# Nanobody variants against methylated-DNA--protein-cysteine methyltransferase

The target was methylated-DNA--protein-cysteine methyltransferase from Pseudomonadota.

Target sequence: MADRKEKYHAIIASPCGMLGIVADDAVRCIDFLPARMAARSPATPLARATVRQLKAYFRDARWQFDLPLVLTGTEHQRRVWRVLQTIPVGEVLCYGDVARRLNSGARAVGGACGRNPLPIIVPCHRVVASNGLGGFSGGPVAHATDIKQWLLRHEGA

Starting nanobody, numbered sequentially along the chain: QVQLQESGGGLVQAGGSLRLSCAASERLENFAITGWYRQAPGKEREFVATISLAGQTEYADSVKGRFTISRDNAKNTVYLQMNSLKPEDTAVYYCAADDWWSVSPVRYWGQGTQVTVSS

Structure prediction before any mutation:
Amino acid sequence: MADRKEKYHAIIASPCGMLGIVADDAVRCIDFLPARMAARSPATPLARATVRQLKAYFRDARWQFDLPLVLTGTEHQRRVWRVLQTIPVGEVLCYGDVARRLNSGARAVGGACGRNPLPIIVPCHRVVASNGLGGFSGGPVAHATDIKQWLLRHEGA
Amino acid sequence: QVQLQESGGGLVQAGGSLRLSCAASERLENFAITGWYRQAPGKEREFVATISLAGQTEYADSVKGRFTISRDNAKNTVYLQMNSLKPEDTAVYYCAADDWWSVSPVRYWGQGTQVTVSS
């Protein structure tokens, strides 16, 4: 656990629990962390900017993130994540909608959403199942759908 | 100023139950994470349970399956249901709330409520 803490350039409390942020010359990772993790002040200028913008988003869901991101994944995953970035605050798409845009399948889209390295900033929470919320990636926390529901409610969706 | 007031502590036999309450002076939505910590005599304060605004819960291994944290936003109150109590659960229990509006991390603490579990 000490080694895991060292990789983060910031660790903050948020409405979604503790967030670990990896941001050096680009924002690379946001992880949901155990509540017992100690907070860590931002260690880089970009981590500081990322924390500031996340807090701005939690204050007002209409905040538009302006941060250099690196989204590491397969070509299909990156295509999915780029579509997610086009979904406006307060709106949702179904997994099938995203799949049709990419000539992909809904299950494959769901897998890519679950592997999102930058939840909240890349809004995988805005993709829902036709019969409800669907899943949410974000780490090993219990009740991950509670985070998704909170984010959607915060956004007015 | 944020105030947290615990209640529900007391003396109970091993195997018994207690429910702790923590009433906040502000809306619970103003806090990212609320929860419970405890401190036994001569020991450091330790994590017991937390709940985030989004409803994520976490428990110390020593209390999993016996304790349940919950919140009631309408009453601005966080609860800790403690079942199957053991003598080693004897401690002062503190309510805590983490502010998410401030630039610097801020945690507020209650005054504590004593829980004593007799064998």
């Amino acid at each position: 656990m000490a080694d895991r803490k060292e990789k983060y350039h910031a660790i903050i409390a948020s409405p979604c629990g503790m967030l670990g942020i990896v941001a050096d010359d680009a924002v690379r990772c946001i992880d949901f962390l155990p509540a017992r993790m100690a907070a860590r002040s931002p260690a880089t200028p970009l981590a500081r900017a990322t924390v500031r913008q996340l807090k701005a988003y939690f204050r007002d869901a209409r905040w538009q993130f302006d941060l250099p991101l690196v989204l590491t994944g397969t070509e299909h995953q990156r295509r999915v994540w780029r579509v997610l970035q086009t979904i406006p605050v307060g709106e949702v798409l179904c997994y099938g909608d995203v799949a049709r845009r990419l000539n992909s399948g809904a299950r494959a889209v769901g897998g890519a959403c679950g592997r999102n390295p930058l939840p909240i900033i890349v809004p995988c929470h805005r993709v829902v199942a036709s019969n409800g919320l669907g899943g949410f990636s974000g780490g090993p926390v219990a009740h991950a759908t509670d985070i998704k529901q909170w984010l959607l409610r915060h956004e007015g969706a | 100023q944020v105030q947290l007031q615990e209640s529900g502590g007391g003396l109970v036999q091993a195997g018994g139950s207690l429910r702790l309450s923590c009433a906040a002076s502000e809306r619970l939505e103003n806090f990212a994470i609320t929860g419970w910590y405890r401190q036994a005599p001569g020991k450091e304060r330790e994590f017991v349970a937390t709940i985030s605004l989004a409803g994520q819960t976490e428990y110390a291994d020593s209390v999993k399956g016996r304790f349940t944290i919950s919140r009631d936003n309408a009453k601005n109150t966080v609860y800790l249901q403690m079942n199957s109590l053991k003598p080693e659960d004897t401690a002062v229990y503190y309510c805590a709330a983490d502010d998410w509006w401030s630039v610097s991390p801020v945690r507020y603490w209650g005054q504590g409520t004593q829980v004593t579990v007799s064998s």

All structures and binding outcomes were computed, and none was tested experimentally.

## CDR1 and CDR3 at the target's strands and helix

Round 1 introduced I33R and V103W into the starting design, the first template, and the predicted advantage lay heavily with the template. Binder I33 had rested on target A13, G17 and M18, while V103 had grazed target K55. The variant could not be placed reliably on the target. Either larger side chain may have been hard to accommodate, but their effects were not separated.

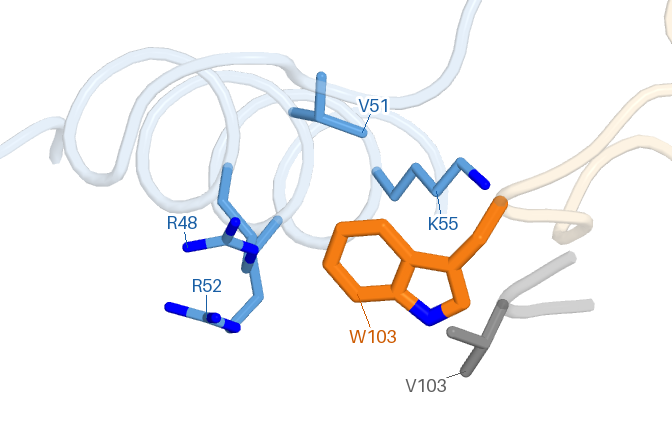
V103W, with the variant laid onto the template's pose, showing the old side chain in gray, the new in orange and target R48, V51, R52 and K55 in blue. The close-ups each come from a single predicted structure, whose polar contacts are dashed; a bond that most other predictions lack is treated as absent in the text.

With S104E in round 2, the binder was predicted to bind much more tightly. The serine had lacked a consistent partner, whereas glutamate formed a hydrogen bond with target S41 and a salt bridge with target R48. Binder V103 also settled against target V51. The longer, negatively charged side chain probably reached polar groups beyond serine's range. This variant became the template.

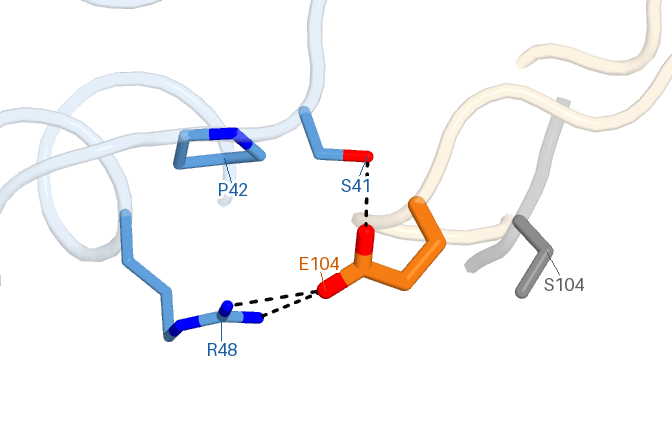
S104E beside target S41, P42 and R48.

## Contacts around target P15 and W150

Predicted affinity after L53I in round 3 was essentially unchanged, and leucine was kept. Both isomers lay against target P15. Isoleucine also reached target W150, but the added contact brought no evident benefit.

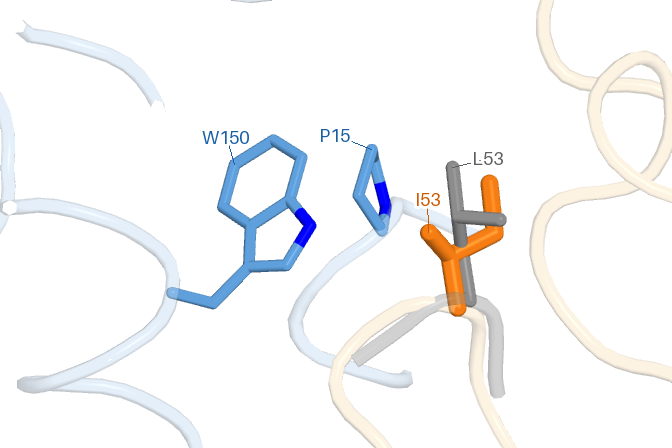
L53I with target P15 and W150.

In round 4, the variant carrying A54I and W100F was predicted to bind far more weakly and was discarded. Binder I54 touched target P15, I147 and W150 but lost alanine's backbone-to-backbone hydrogen bond with P15. Nearby binder T50, Q56 and E58 also lost contacts, suggesting that the extra bulk displaced CDR2. At binder position 100, phenylalanine exchanged contact with target R59 for P15 and may have shared responsibility.

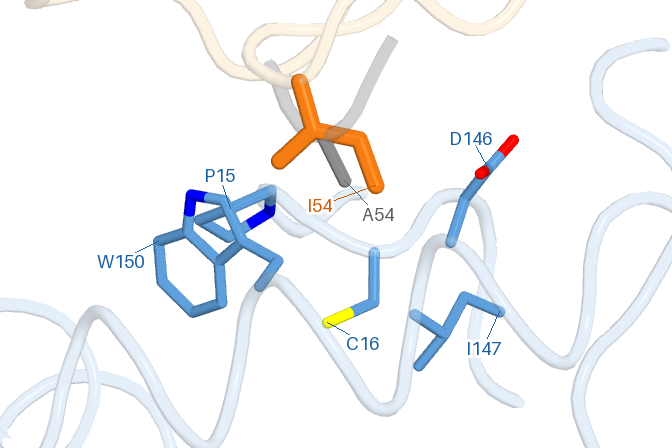
A54I among target P15, C16, D146, I147 and W150.

## The target helix and the patch around A13

Round 5 compared V103E with the template, and the prediction favored the template. Valine had lain against target V51 and R52, and glutamate replaced that packing with a salt bridge to R52. The charge pair apparently did not repay the lost nonpolar contact and the cost of drawing a carboxylate out of water.

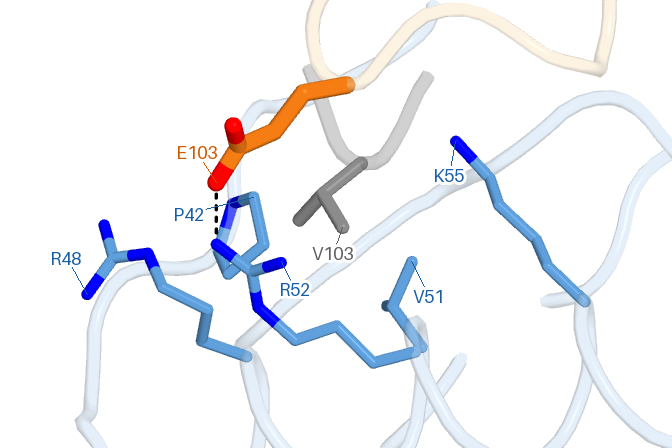
V103E near target R48, V51, R52 and K55.

With A32N in round 6, the binder was expected to bind much less tightly, so alanine stayed. Asparagine preserved the contacts with target A13 and S14, reached P15 and formed a hydrogen bond to the A13 backbone. These contacts did not explain the loss, although crowding in a tight space was a possible cause.

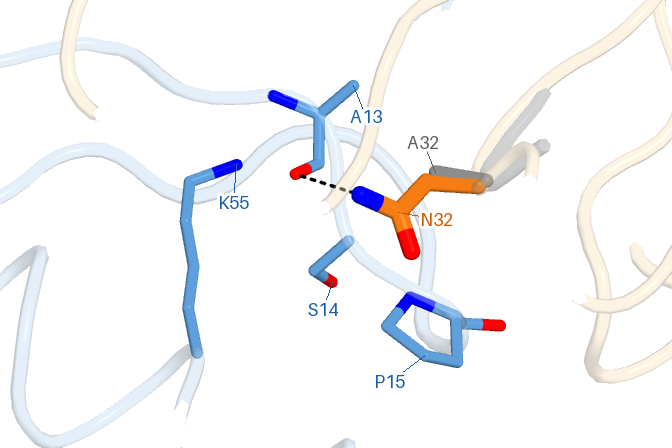
A32N beside target A13, S14, P15 and K55.

Computed affinity after A32K in round 7 was sharply reduced, and the change was dropped. Alanine had fitted against target A13 and S14, whereas the lysine variant had no dependable bound arrangement. Together with round 6, this suggested that the site had room for only a small side chain.

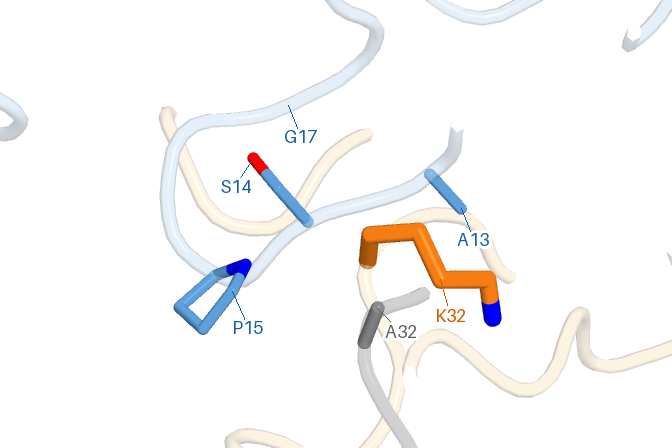
A32K with target A13, S14, P15 and G17.

The S102T variant of round 8 was predicted to bind about as well as the template, which was retained. Both residues formed a hydrogen bond to target K55 through their backbone, which probably explained why an extra side-chain methyl group mattered little.

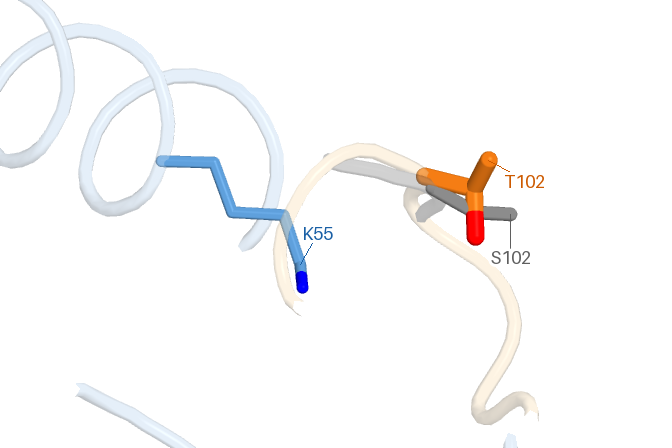
S102T next to target K55.

Round 9 set E104N against the template, and the template held the predicted advantage. Asparagine kept the hydrogen bond to target S41, but the salt bridge to target R48 disappeared, as did the contact between binder V103 and target V51. Glutamate's charge and reach therefore seemed to contribute beyond hydrogen bonding alone.

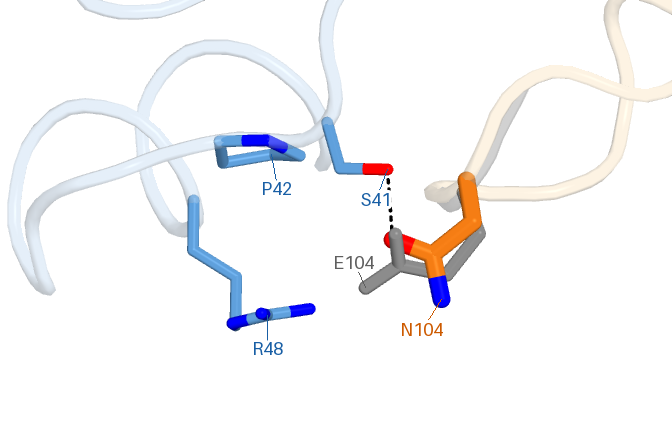
E104N beside target S41, P42 and R48.

With Y59R and V103L in round 10, modelled binding was weaker, and neither change was kept. Binder Y59 had made no lasting contact, and arginine only brushed target R36. Leucine added target R48 to valine's contacts with V51 and R52, while binder D98 lost touch with target A13. The wider contact brought no net gain, though the penalty could not be assigned to either change.

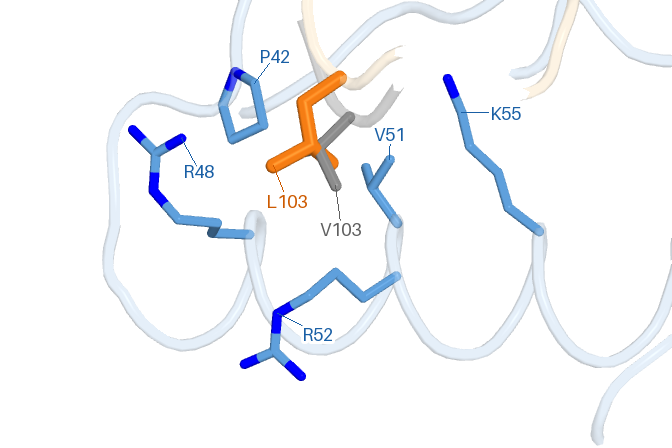
V103L near target R48, V51, R52 and K55.

Predicted affinity after A32L and S102Y in round 11 fell steeply, leaving the template in place. Binder A32 had contacted target A13 and S14, and the S102 backbone had bonded to target K55, but the variant's position on the target was uncertain. Crowding by leucine would fit the earlier results at position 32, although the bulky tyrosine may also have interfered.

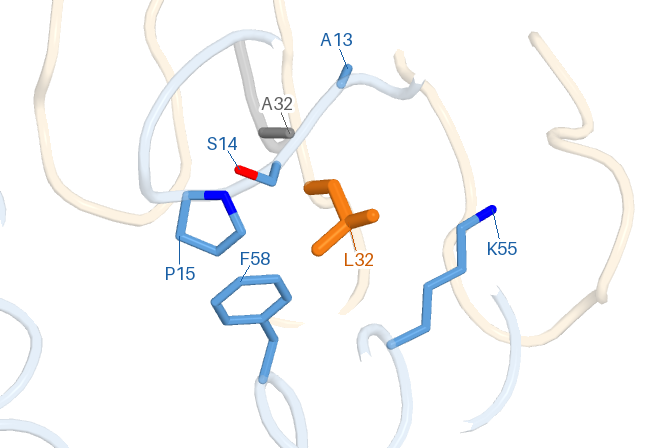
A32L among target A13, S14, P15, K55 and F58.

## CDR2 at the target loops and CDR3 at target R59

Overall, the E58Y variant of round 12 was computed to bind far more weakly and was set aside. Glutamate had lain along target P34 and A35 and formed a hydrogen bond with the A35 backbone. Tyrosine kept only the packing against A35, and binder F47 and T50 lost their contacts with target R36 and A35, respectively. The ring seemed a poor substitute for a carboxylate in holding this loop.

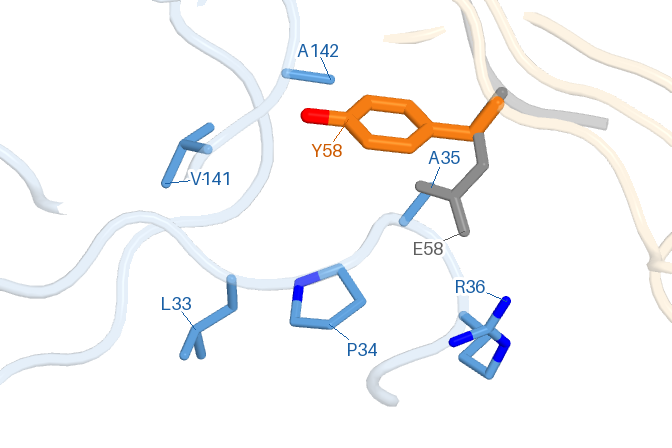
E58Y with target L33, P34, A35 and R36.

Round 13 compared the combination of Q56I and W101D with the template, and the prediction favored the variant. Isoleucine retained glutamine's contacts with target H143 and I147 and added C16, while the backbone of binder T57 gained a hydrogen bond to target H143. Aspartate kept tryptophan's backbone hydrogen bond to target R59 and added a salt bridge with it. Nonpolar packing, charge pairing or both could have accounted for the gain, and the changes were carried forward together.

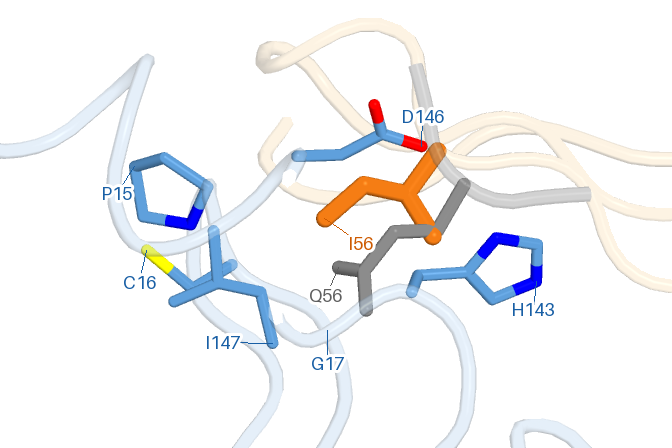
Q56I near target C16, H143, D146 and I147.

With W100L in round 14, the binder was predicted to bind more tightly. Leucine kept tryptophan's contact with target P15 and backbone hydrogen bond to K55, but leaned on target R59 instead of F58. Binder N30 gained a hydrogen bond to target R59, while binder V103 lost contact with target P42. The smaller side chain may have allowed a better fit around the arginine. This variant became the template.

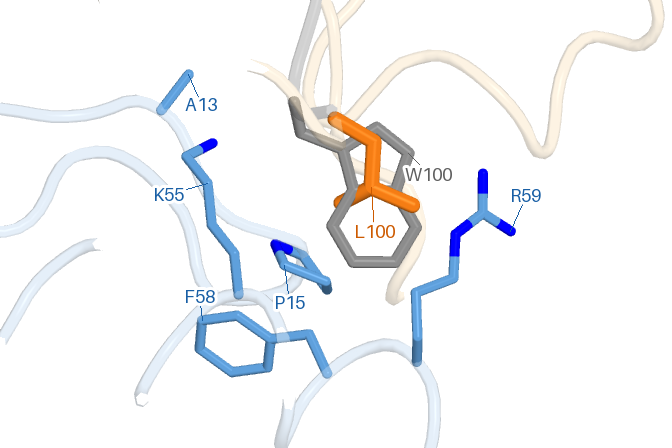
W100L among target P15, K55, F58 and R59.

Modelled affinity after L100F in round 15 was reduced, so leucine remained. Like tryptophan, phenylalanine lay against target P15 and F58, and binder V103 regained target P42. Leucine's contact with target R59 and backbone bond to K55 were lost, along with the bond from binder N30 to target R59. An aliphatic side chain thus appeared to suit this site better than either aromatic one.

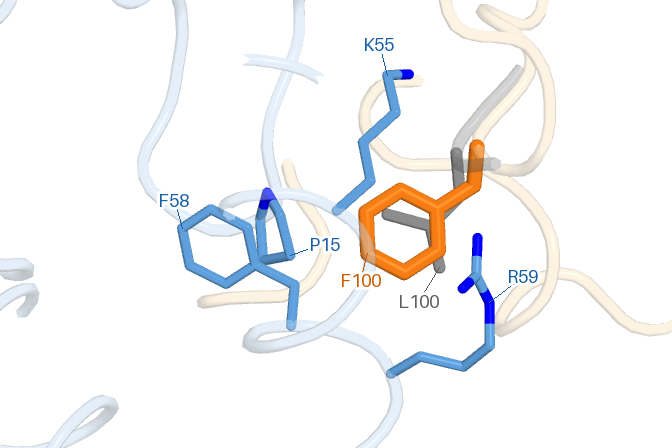
L100F beside target P15, K55, F58 and R59.

## The target segment from A13 to M18

In round 16, the variant with D98S and D99N was predicted to bind much more weakly and was not retained. Binder D98 had rested on target A13, which serine only skimmed, and N99 lacked aspartate's faint contact with target K55. Contacts formed elsewhere, including binder L53 with target W150, but binder N30, A32 and I33 lost their hold on target R59, A13 and M18, respectively. This rearrangement suggested that one or both aspartates helped position the binder's loops.

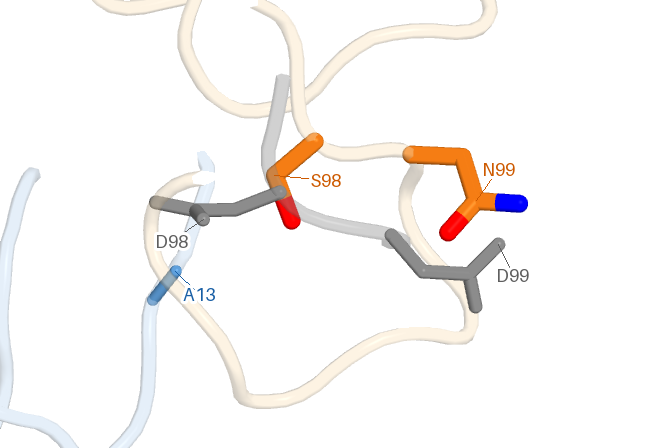
D98S and D99N with target A13.

Round 17 tested S52F and I56R together, and the predicted advantage went to the template. Phenylalanine spread over target P15, C16, G17, M18 and A35 but gave up serine's hydrogen bond to the P15 backbone. Arginine kept target H143 but lost isoleucine's contacts with C16 and I147. Binder I33 also parted from target G17 and M18, possibly displaced by the ring, and binder N30 lost its bond to target R59. Neither change was tested alone.

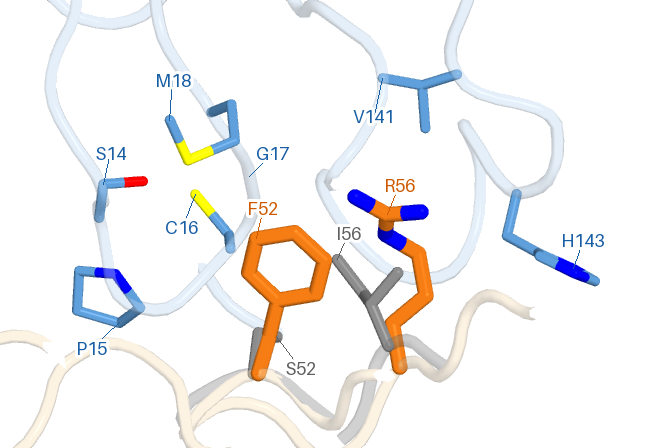
S52F and I56R among target P15, C16, G17, M18 and H143.

## The interface as a whole

The best design came from round 14 and carried Q56I, W100L, W101D and S104E. Its interface was modelled with confidence, and it was predicted to bind far more strongly than the starting nanobody.

Final sequence: QVQLQESGGGLVQAGGSLRLSCAASERLENFAITGWYRQAPGKEREFVATISLAGITEYADSVKGRFTISRDNAKNTVYLQMNSLKPEDTAVYYCAADDLDSVEPVRYWGQGTQVTVSS

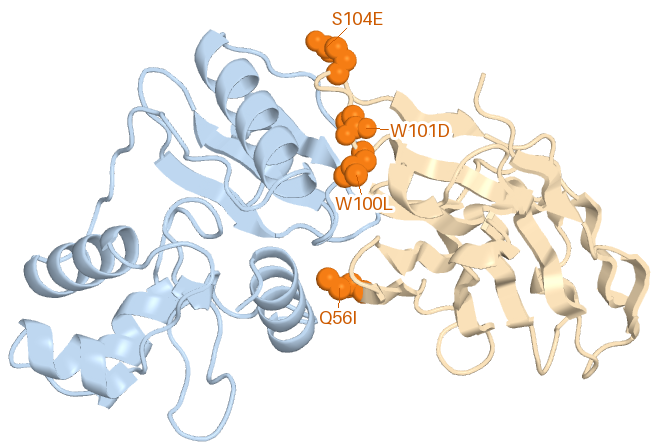
The final complex, with the target in pale blue, the binder in pale orange and side chains that differ from the start as orange spheres.

Along the target's basic helix, the predictions favored glutamate at binder position 104, facing target R48 and S41, with leucine at binder position 100 and valine at 103. Binder D101, paired with target R59, and nonpolar I56, against target C16, H143 and I147, were favored as a combination. The segment from target A13 to M18 was best met by a small binder A32, a nonpolar I33 and the hydrogen bonds of S52 and A54 to the target backbone, while binder E58 held the loop at target A35.

The predictions argued against larger residues at binder position 32, tyrosine at 58, aromatic rings at 100, glutamate at 103 and loss of the charge at 104. Added bulk at 33, 52, 54 or 103, arginine at 56 and removal of the aspartates at 98 and 99 also fared poorly, though only combined changes tested them. New contacts tended to be favored when they left the existing hydrogen bonds and neighboring packing largely intact.